# Designing a minibinder against SpoVG

Target, the bacterial putative septation protein SpoVG: MRITEVKVLPVDGDEKLKAYVTVKLDDCFVIRDMKVIKGTTGFFVAMPAKKMKDGTYRDLVHPLDKPTRQMLEDLVMDEYKKIQPTGHSDTAYSKAV

Starting design, an 81-residue minibinder: QLAMLRREARNNFRRIRKYMGGSPSVDMERMREVAERLISKLEKNPGDKKALKELISLLKGLAQDVEDIAEIMEKDNKKNQ

Predicted complex (target, then binder):
Amino acid sequence: MRITEVKVLPVDGDEKLKAYVTVKLDDCFVIRDMKVIKGTTGFFVAMPAKKMKDGTYRDLVHPLDKPTRQMLEDLVMDEYKKIQPTGHSDTAYSKAV
Amino acid sequence: QLAMLRREARNNFRRIRKYMGGSPSVDMERMREVAERLISKLEKNPGDKKALKELISLLKGLAQDVEDIAEIMEKDNKKNQ
């Protein structure tokens, strides 16, 4: 199984939910509604999930082993970082004061 | 003191699994490993104020992250009508 495309759709104006993610596997299978969430302790990649009657959430699609989950999340975070602007509008105002 | 902090860590990780469903994220696994390492340091040297401060800060951040994740997942669930 190969991840052949990662598409990151940024969410403007939300401090915590940073992006929706679509992933293509082997150019023939698509996973939608993954999320990049910015937390206090770090970034989290959430799988598409459904709320069950008992109030818990169940992933509809998810990696079955740790190496696969790490590879998927690393690729998602790498793509997210590429599309994020880094402080280029941060000006000398802060330093002059 | 340390036993209470260990219990708090376990509770926070359990709560996150409720909202994240299935296996924990890679970043969550790393945070659990960091917490275990800080607890081990404090077992060897209870006077390590730096390790204690880091552990308390980590647990505070995890508690906030539980609330943030819950809010996002609940909001997203309502949009899928």
């Amino acid at each position: 199984m190969r991840i052949t495309e990662v598409k990151v759709l940024p969410v403007d104006g939300d401090e915590k939910l940073k992006a929706y993610v679509t992933v293509k596997l082997d150019d023939c299978f698509v996973i939608r509604d993954m999320k990049v969430i910015k937390g206090t302790t770090g970034f989290f990649v959430a799988m598409p999930a459904k709320k069950m009657k008992d109030g818990t959430y169940r992933d509809l699609v998810h990696p079955l082993d740790k190496p696969t989950r790490q590879m998927l999340e690393d690729l998602v975070m790498d793509e997210y970082k590429k599309i994020q602007p880094t402080g280029h509008s941060d000006t000398a105002y802060s330093k002059a004061v | 003191q340390l036993a209470m902090l260990r219990r708090e860590a376990r509770n926070n990780f359990r709560r996150i699994r409720k909202y994240m469903g299935g296996s924990p994220s890679v970043d969550m696994e790393r945070m659990r490993e960091v917490a275990e390492r800080l607890i081990s340091k404090l077992e060897k040297n209870p006077g390590d104020k730096k390790a204690l401060k880091e552990l308390i800060s980590l647990l505070k951040g995890l508690a906030q992250d539980v609330e943030d994740i819950a809010e996002i997942m609940e909001k997203d669930n309502k949009k899928n009508q």

The site spans strands, loops and a helix of SpoVG. Binder helices 2 and 3 meet target F44 and the G39–T41 loop, while binder helix 1 and the end of helix 3 meet target Y57. The binder loop after helix 1 reaches target R69. All structures and outcomes described here come from computational prediction, not from measurement.

Each variant makes one substitution in the working design, the best binder so far.

## The binder loop and nearby helical contacts

What does P24S do to a loop proline that only grazes target R69?

Result: It is predicted to be tolerated, without gain, and is not kept. A backbone hydrogen bond to target R69 moves from binder S23 to S24, and S23 bonds to target D59. This looks like an even trade.

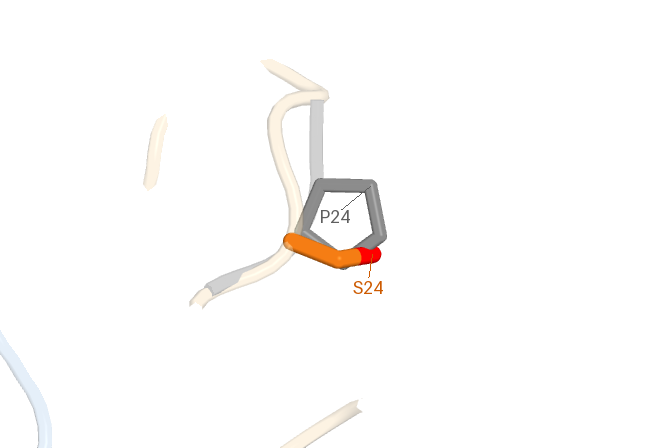
P24S, with no target residue near enough to draw; close-ups show the old side chain in gray, the new in orange and target residues in blue. Here and below, any dashes link polar atoms that lie close in one sampled model; some don't hold up in repeat predictions, and the text doesn't count them.

What follows from I72G, where the helix 3 isoleucine rests against target K16, L17 and I37?

Result: The substitution is predicted to be severely damaging, so I72 stays. No reliable pose emerges. Glycine probably removes important nonpolar packing and may also loosen the helix.

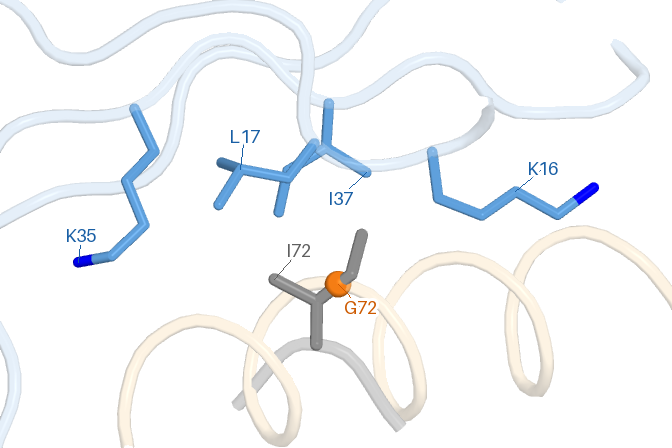
I72G beside target K16, L17, K35 and I37.

How does E29T fare in helix 2, where the glutamate just brushes target K66?

Result: It scores level with the working design and is set aside. Threonine is equally marginal to target K66, suggesting that this position contributes little. Binder D27 gains a hydrogen bond to the target F43 backbone without evident benefit.

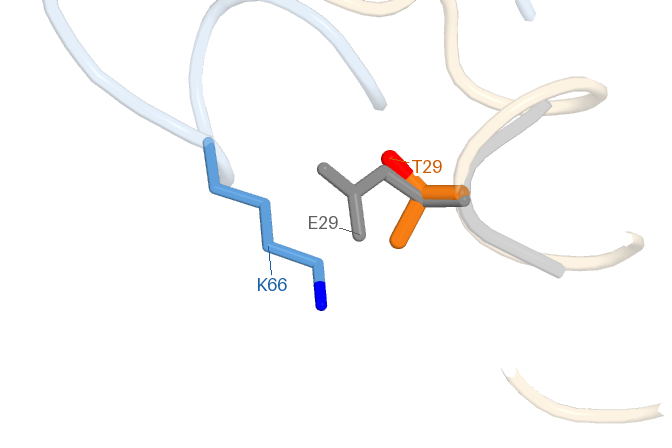
E29T beside target K66.

What if P24E puts an acid in place of the proline that skims target R69?

Result: This is predicted to be harmless but no better, and proline remains. As with serine, the new residue bonds to target R69 through its backbone, while binder S23 trades that bond for one to target D59. The shared pattern probably reflects removing proline.

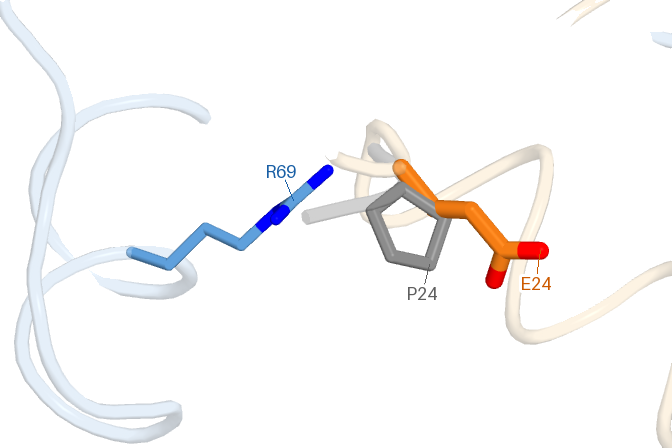
P24E beside target R69.

What happens when L62D replaces a helix 3 leucine lying against target T41?

Result: The variant comes out even and is not carried forward. Aspartate hardly reaches target T41, and binder M31 loses its packing there. New contacts, from binder I69 to target I37 and from the binder P24 backbone to target R69, may compensate.

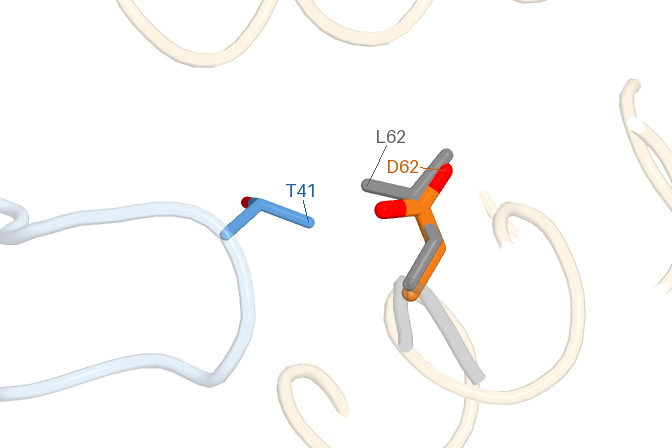
L62D beside target T41.

How does S23G affect the loop, where serine hydrogen-bonds to target R69 through both side chain and backbone?

Result: It is predicted to be tolerated, leaving the working design unchanged. Glycine makes only slight contact with target D59 and R69, but the backbone of binder G22 now bonds to both, apparently standing in for the serine.

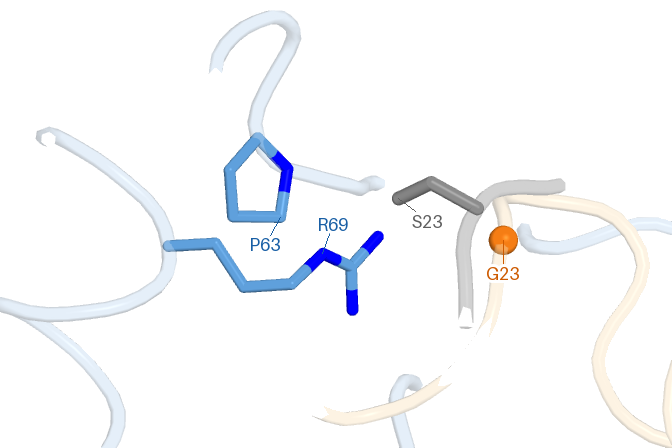
S23G beside target P63 and R69.

## Along binder helices 2 and 3

What comes of D27Q, at a helix 2 aspartate that sits against target F43 and F44?

Result: The variant comes out ahead in the prediction and becomes the working design. Q27 only grazes target F44, and the pose shifts. Binder Y19 replaces K18 in backbone pairing with target Y57, binder M20 moves from target A46 to Y57, and binder S23 meets target R58. Removing a charge beside aromatic residues may help, though that cannot be separated from the movement.

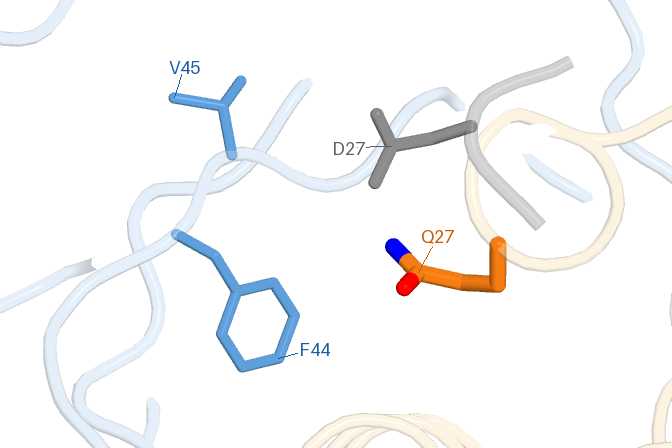
D27Q beside target F44 and V45, with the old binder laid onto the new pose.

Does it matter if E71D shortens the helix 3 acid that forms a salt bridge with target K16?

Result: The change is predicted to be harmless and is not adopted. Aspartate keeps the salt bridge, so either length seems adequate.

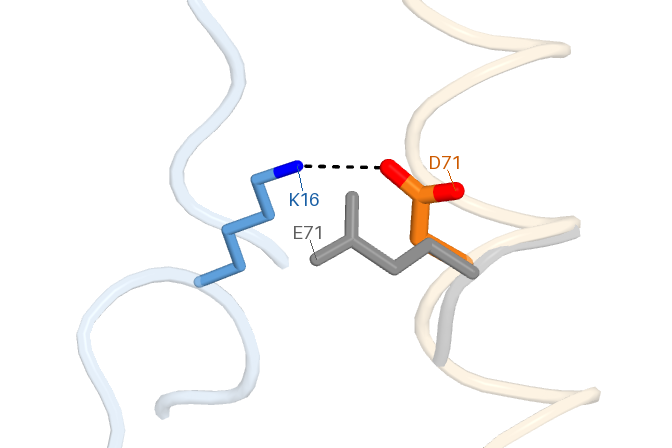
E71D beside target K16.

What does N77D do near the end of helix 3, where asparagine now lightly touches target K51?

Result: It scores about the same, and N77 stays. Aspartate merely brushes target K51 and Y57, forming no salt bridge. Binder E71 gains packing against target K16 while binder E33 loses its salt bridge to target K66, changes that may cancel.

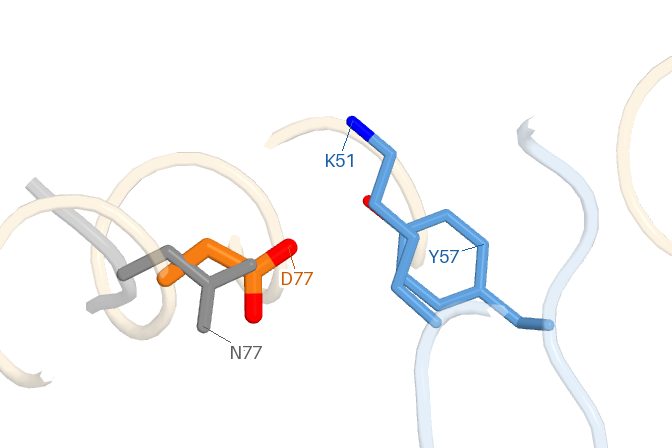
N77D beside target K51 and Y57.

What about K53A, at a helix 3 lysine with no lasting target contact?

Result: Alanine is predicted to be tolerated but is not kept. It also stays off the target, which probably explains the indifference.

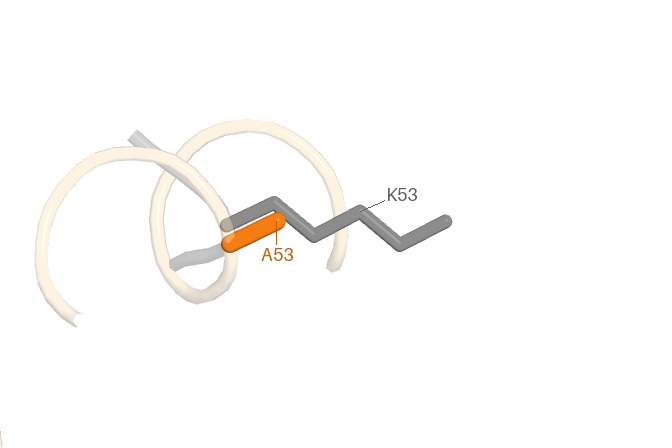
K53A, with no target residue near enough to draw.

How does D65L fare, replacing a helix 3 aspartate that leans on target F44?

Result: It scores below the working design and is dropped. Leucine still meets target F44, but the pose shifts, returning binder K18 to target T56 and Y57 and binder M20 to target A46. Leucine's side chain cannot hydrogen-bond to target T40 and T41 as aspartate did in the starting design. That may matter, although those bonds were already absent before this substitution.

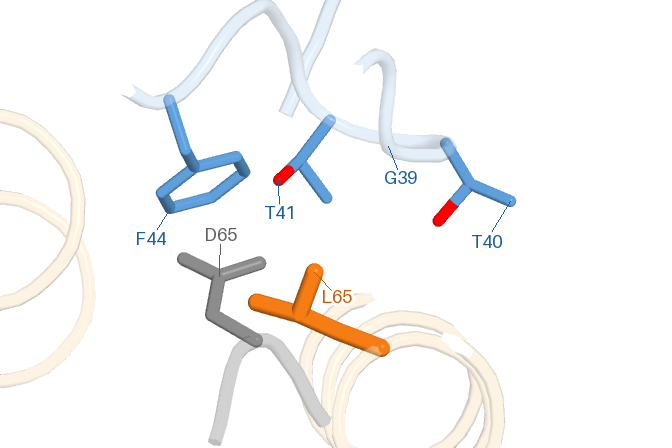
D65L beside target G39, T40, T41 and F44.

## The margins of the interface

What happens with V34L, where the helix 2 valine contacts the target's last residue, V97?

Result: The substitution is predicted to be highly advantageous and joins D27Q in the working design. Leucine has no persistent target contact, yet the pose shifts. Binder K18 regains target T56 and takes over backbone pairing with target Y57, and binder M20 settles on target F44. The larger side chain may alter the binder's internal packing. D65L produced a similar shift, so the return of K18 alone is unlikely to explain the gain.

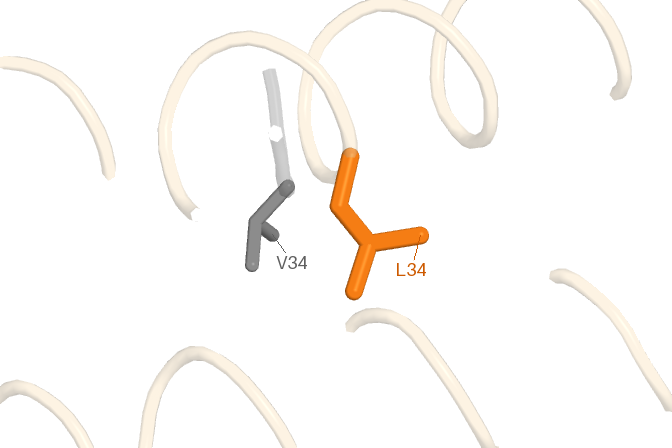
V34L, with the old binder laid onto the new pose and no target residue near enough to draw.

What does L59N do at a helix 3 leucine that makes no consistent contact with the target?

Result: It is predicted to be helpful and is carried forward. Asparagine likewise lacks a stable target contact. Binder S23 exchanges its hydrogen bond to target D59 for bonds to target R69 and the P63 backbone, and binder E74 lies against target Y57. The effect appears indirect, and the contacts do not reveal its cause.

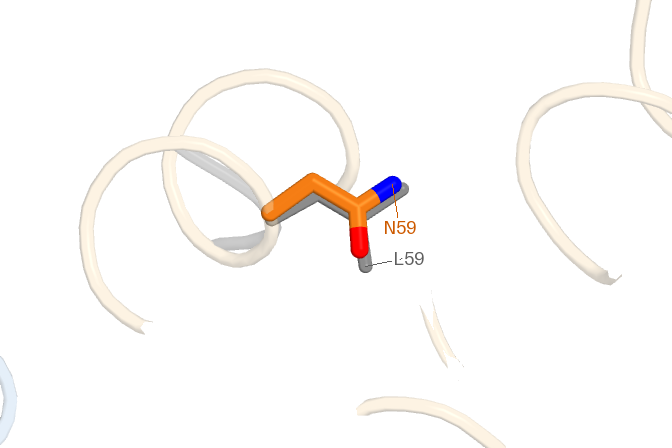
L59N, with no target residue near enough to draw.

## The start of binder helix 2

Binder Q27 now hydrogen-bonds to the side chain and backbone of target T41 and rests on target G42, F43 and F44. What does Q27T change?

Result: The variant comes out level, so glutamine stays. Threonine fits against target T41, G42 and F44 and bonds to the F43 backbone. One neutral polar side chain can apparently replace another by finding a different partner.

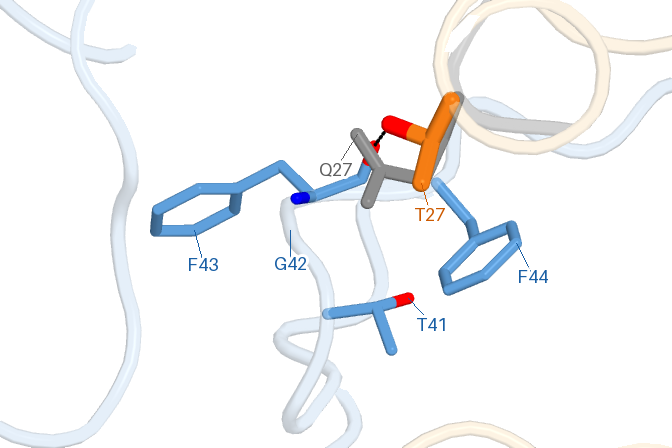
Q27T beside target T41, G42, F43 and F44.

How does V26K fare, where valine lies against target R69, Q70 and E73 and bonds to E73 through its backbone?

Result: Lysine is predicted to be tolerated and is not adopted. The backbone bond survives, and a salt bridge to target D74 may offset the lost packing and the lost bond between binder G21 and target Y57.

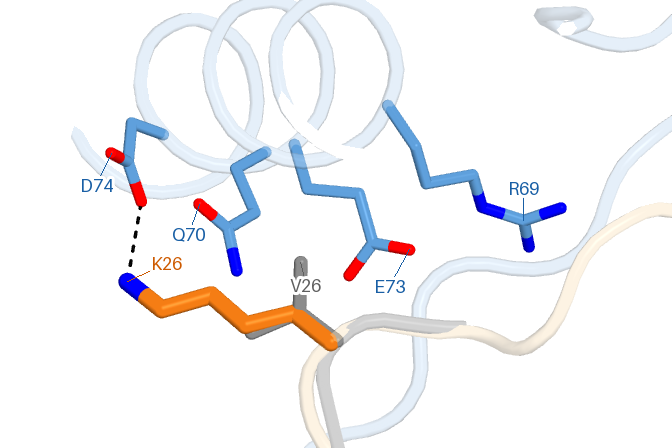
V26K beside target R69, Q70, E73 and D74.

What if Q27Y puts an aromatic ring where glutamine meets target T41 through F44?

Result: The variant comes out far behind in the prediction and is discarded. Tyrosine still bonds to target T41 and contacts G42 and F44, but no longer F43. Binder L62 loses packing on target T41, as do binder Q64 and D65 on target T40, despite new hydrogen bonds to T40. The bulky ring may disturb how this target loop sits against binder helix 3.

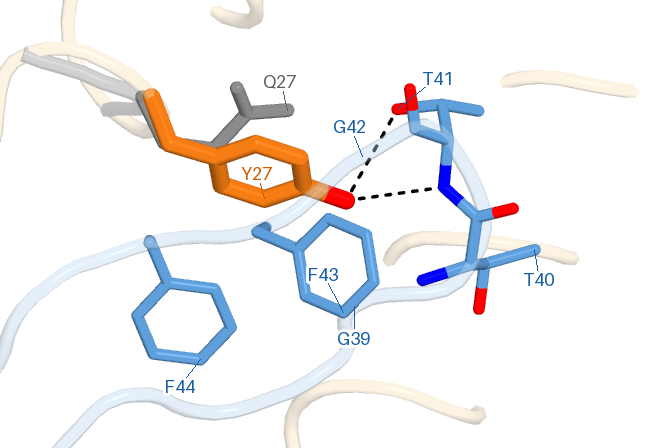
Q27Y beside target G39, T40, T41, G42, F43 and F44.

## The whole interface

The best design, D27Q/V34L/L59N, scores far above the start and has a confidently predicted interface: QLAMLRREARNNFRRIRKYMGGSPSVQMERMRELAERLISKLEKNPGDKKALKELISLNKGLAQDVEDIAEIMEKDNKKNQ

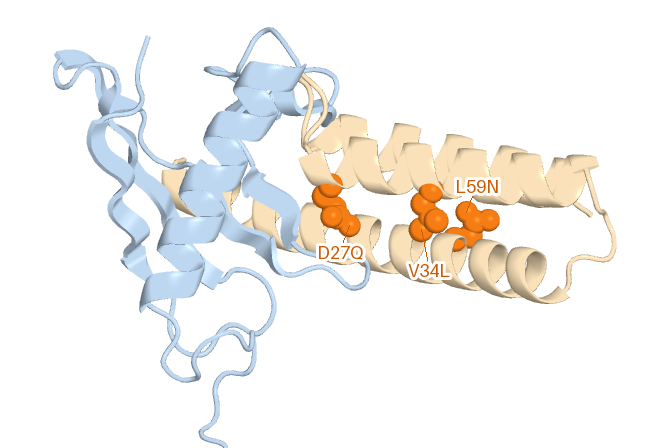
The final complex, with the target pale blue, the binder pale orange and the D27Q/V34L/L59N side chains as orange spheres.

What does SpoVG want from a binder? The predictions favor nonpolar packing, with binder I72 against target K16, L17 and I37, and binder M20, M28 and I69 around target F44. Beside the target G39–G42 loop, they favor aspartate at binder position 65 and a modest, neutral polar residue, glutamine or threonine, at 27. Backbone pairing with target Y57 and binder acids facing target K35, K51 and K66 complete the modelled interface.

Binder L34 and N59 are favored without steady target contact, while binder positions 23, 24, 26, 29, 53, 62, 71 and 77 accept the substitutions tried. The predictions argue against glycine at binder position 72, leucine at 65 and tyrosine at 27.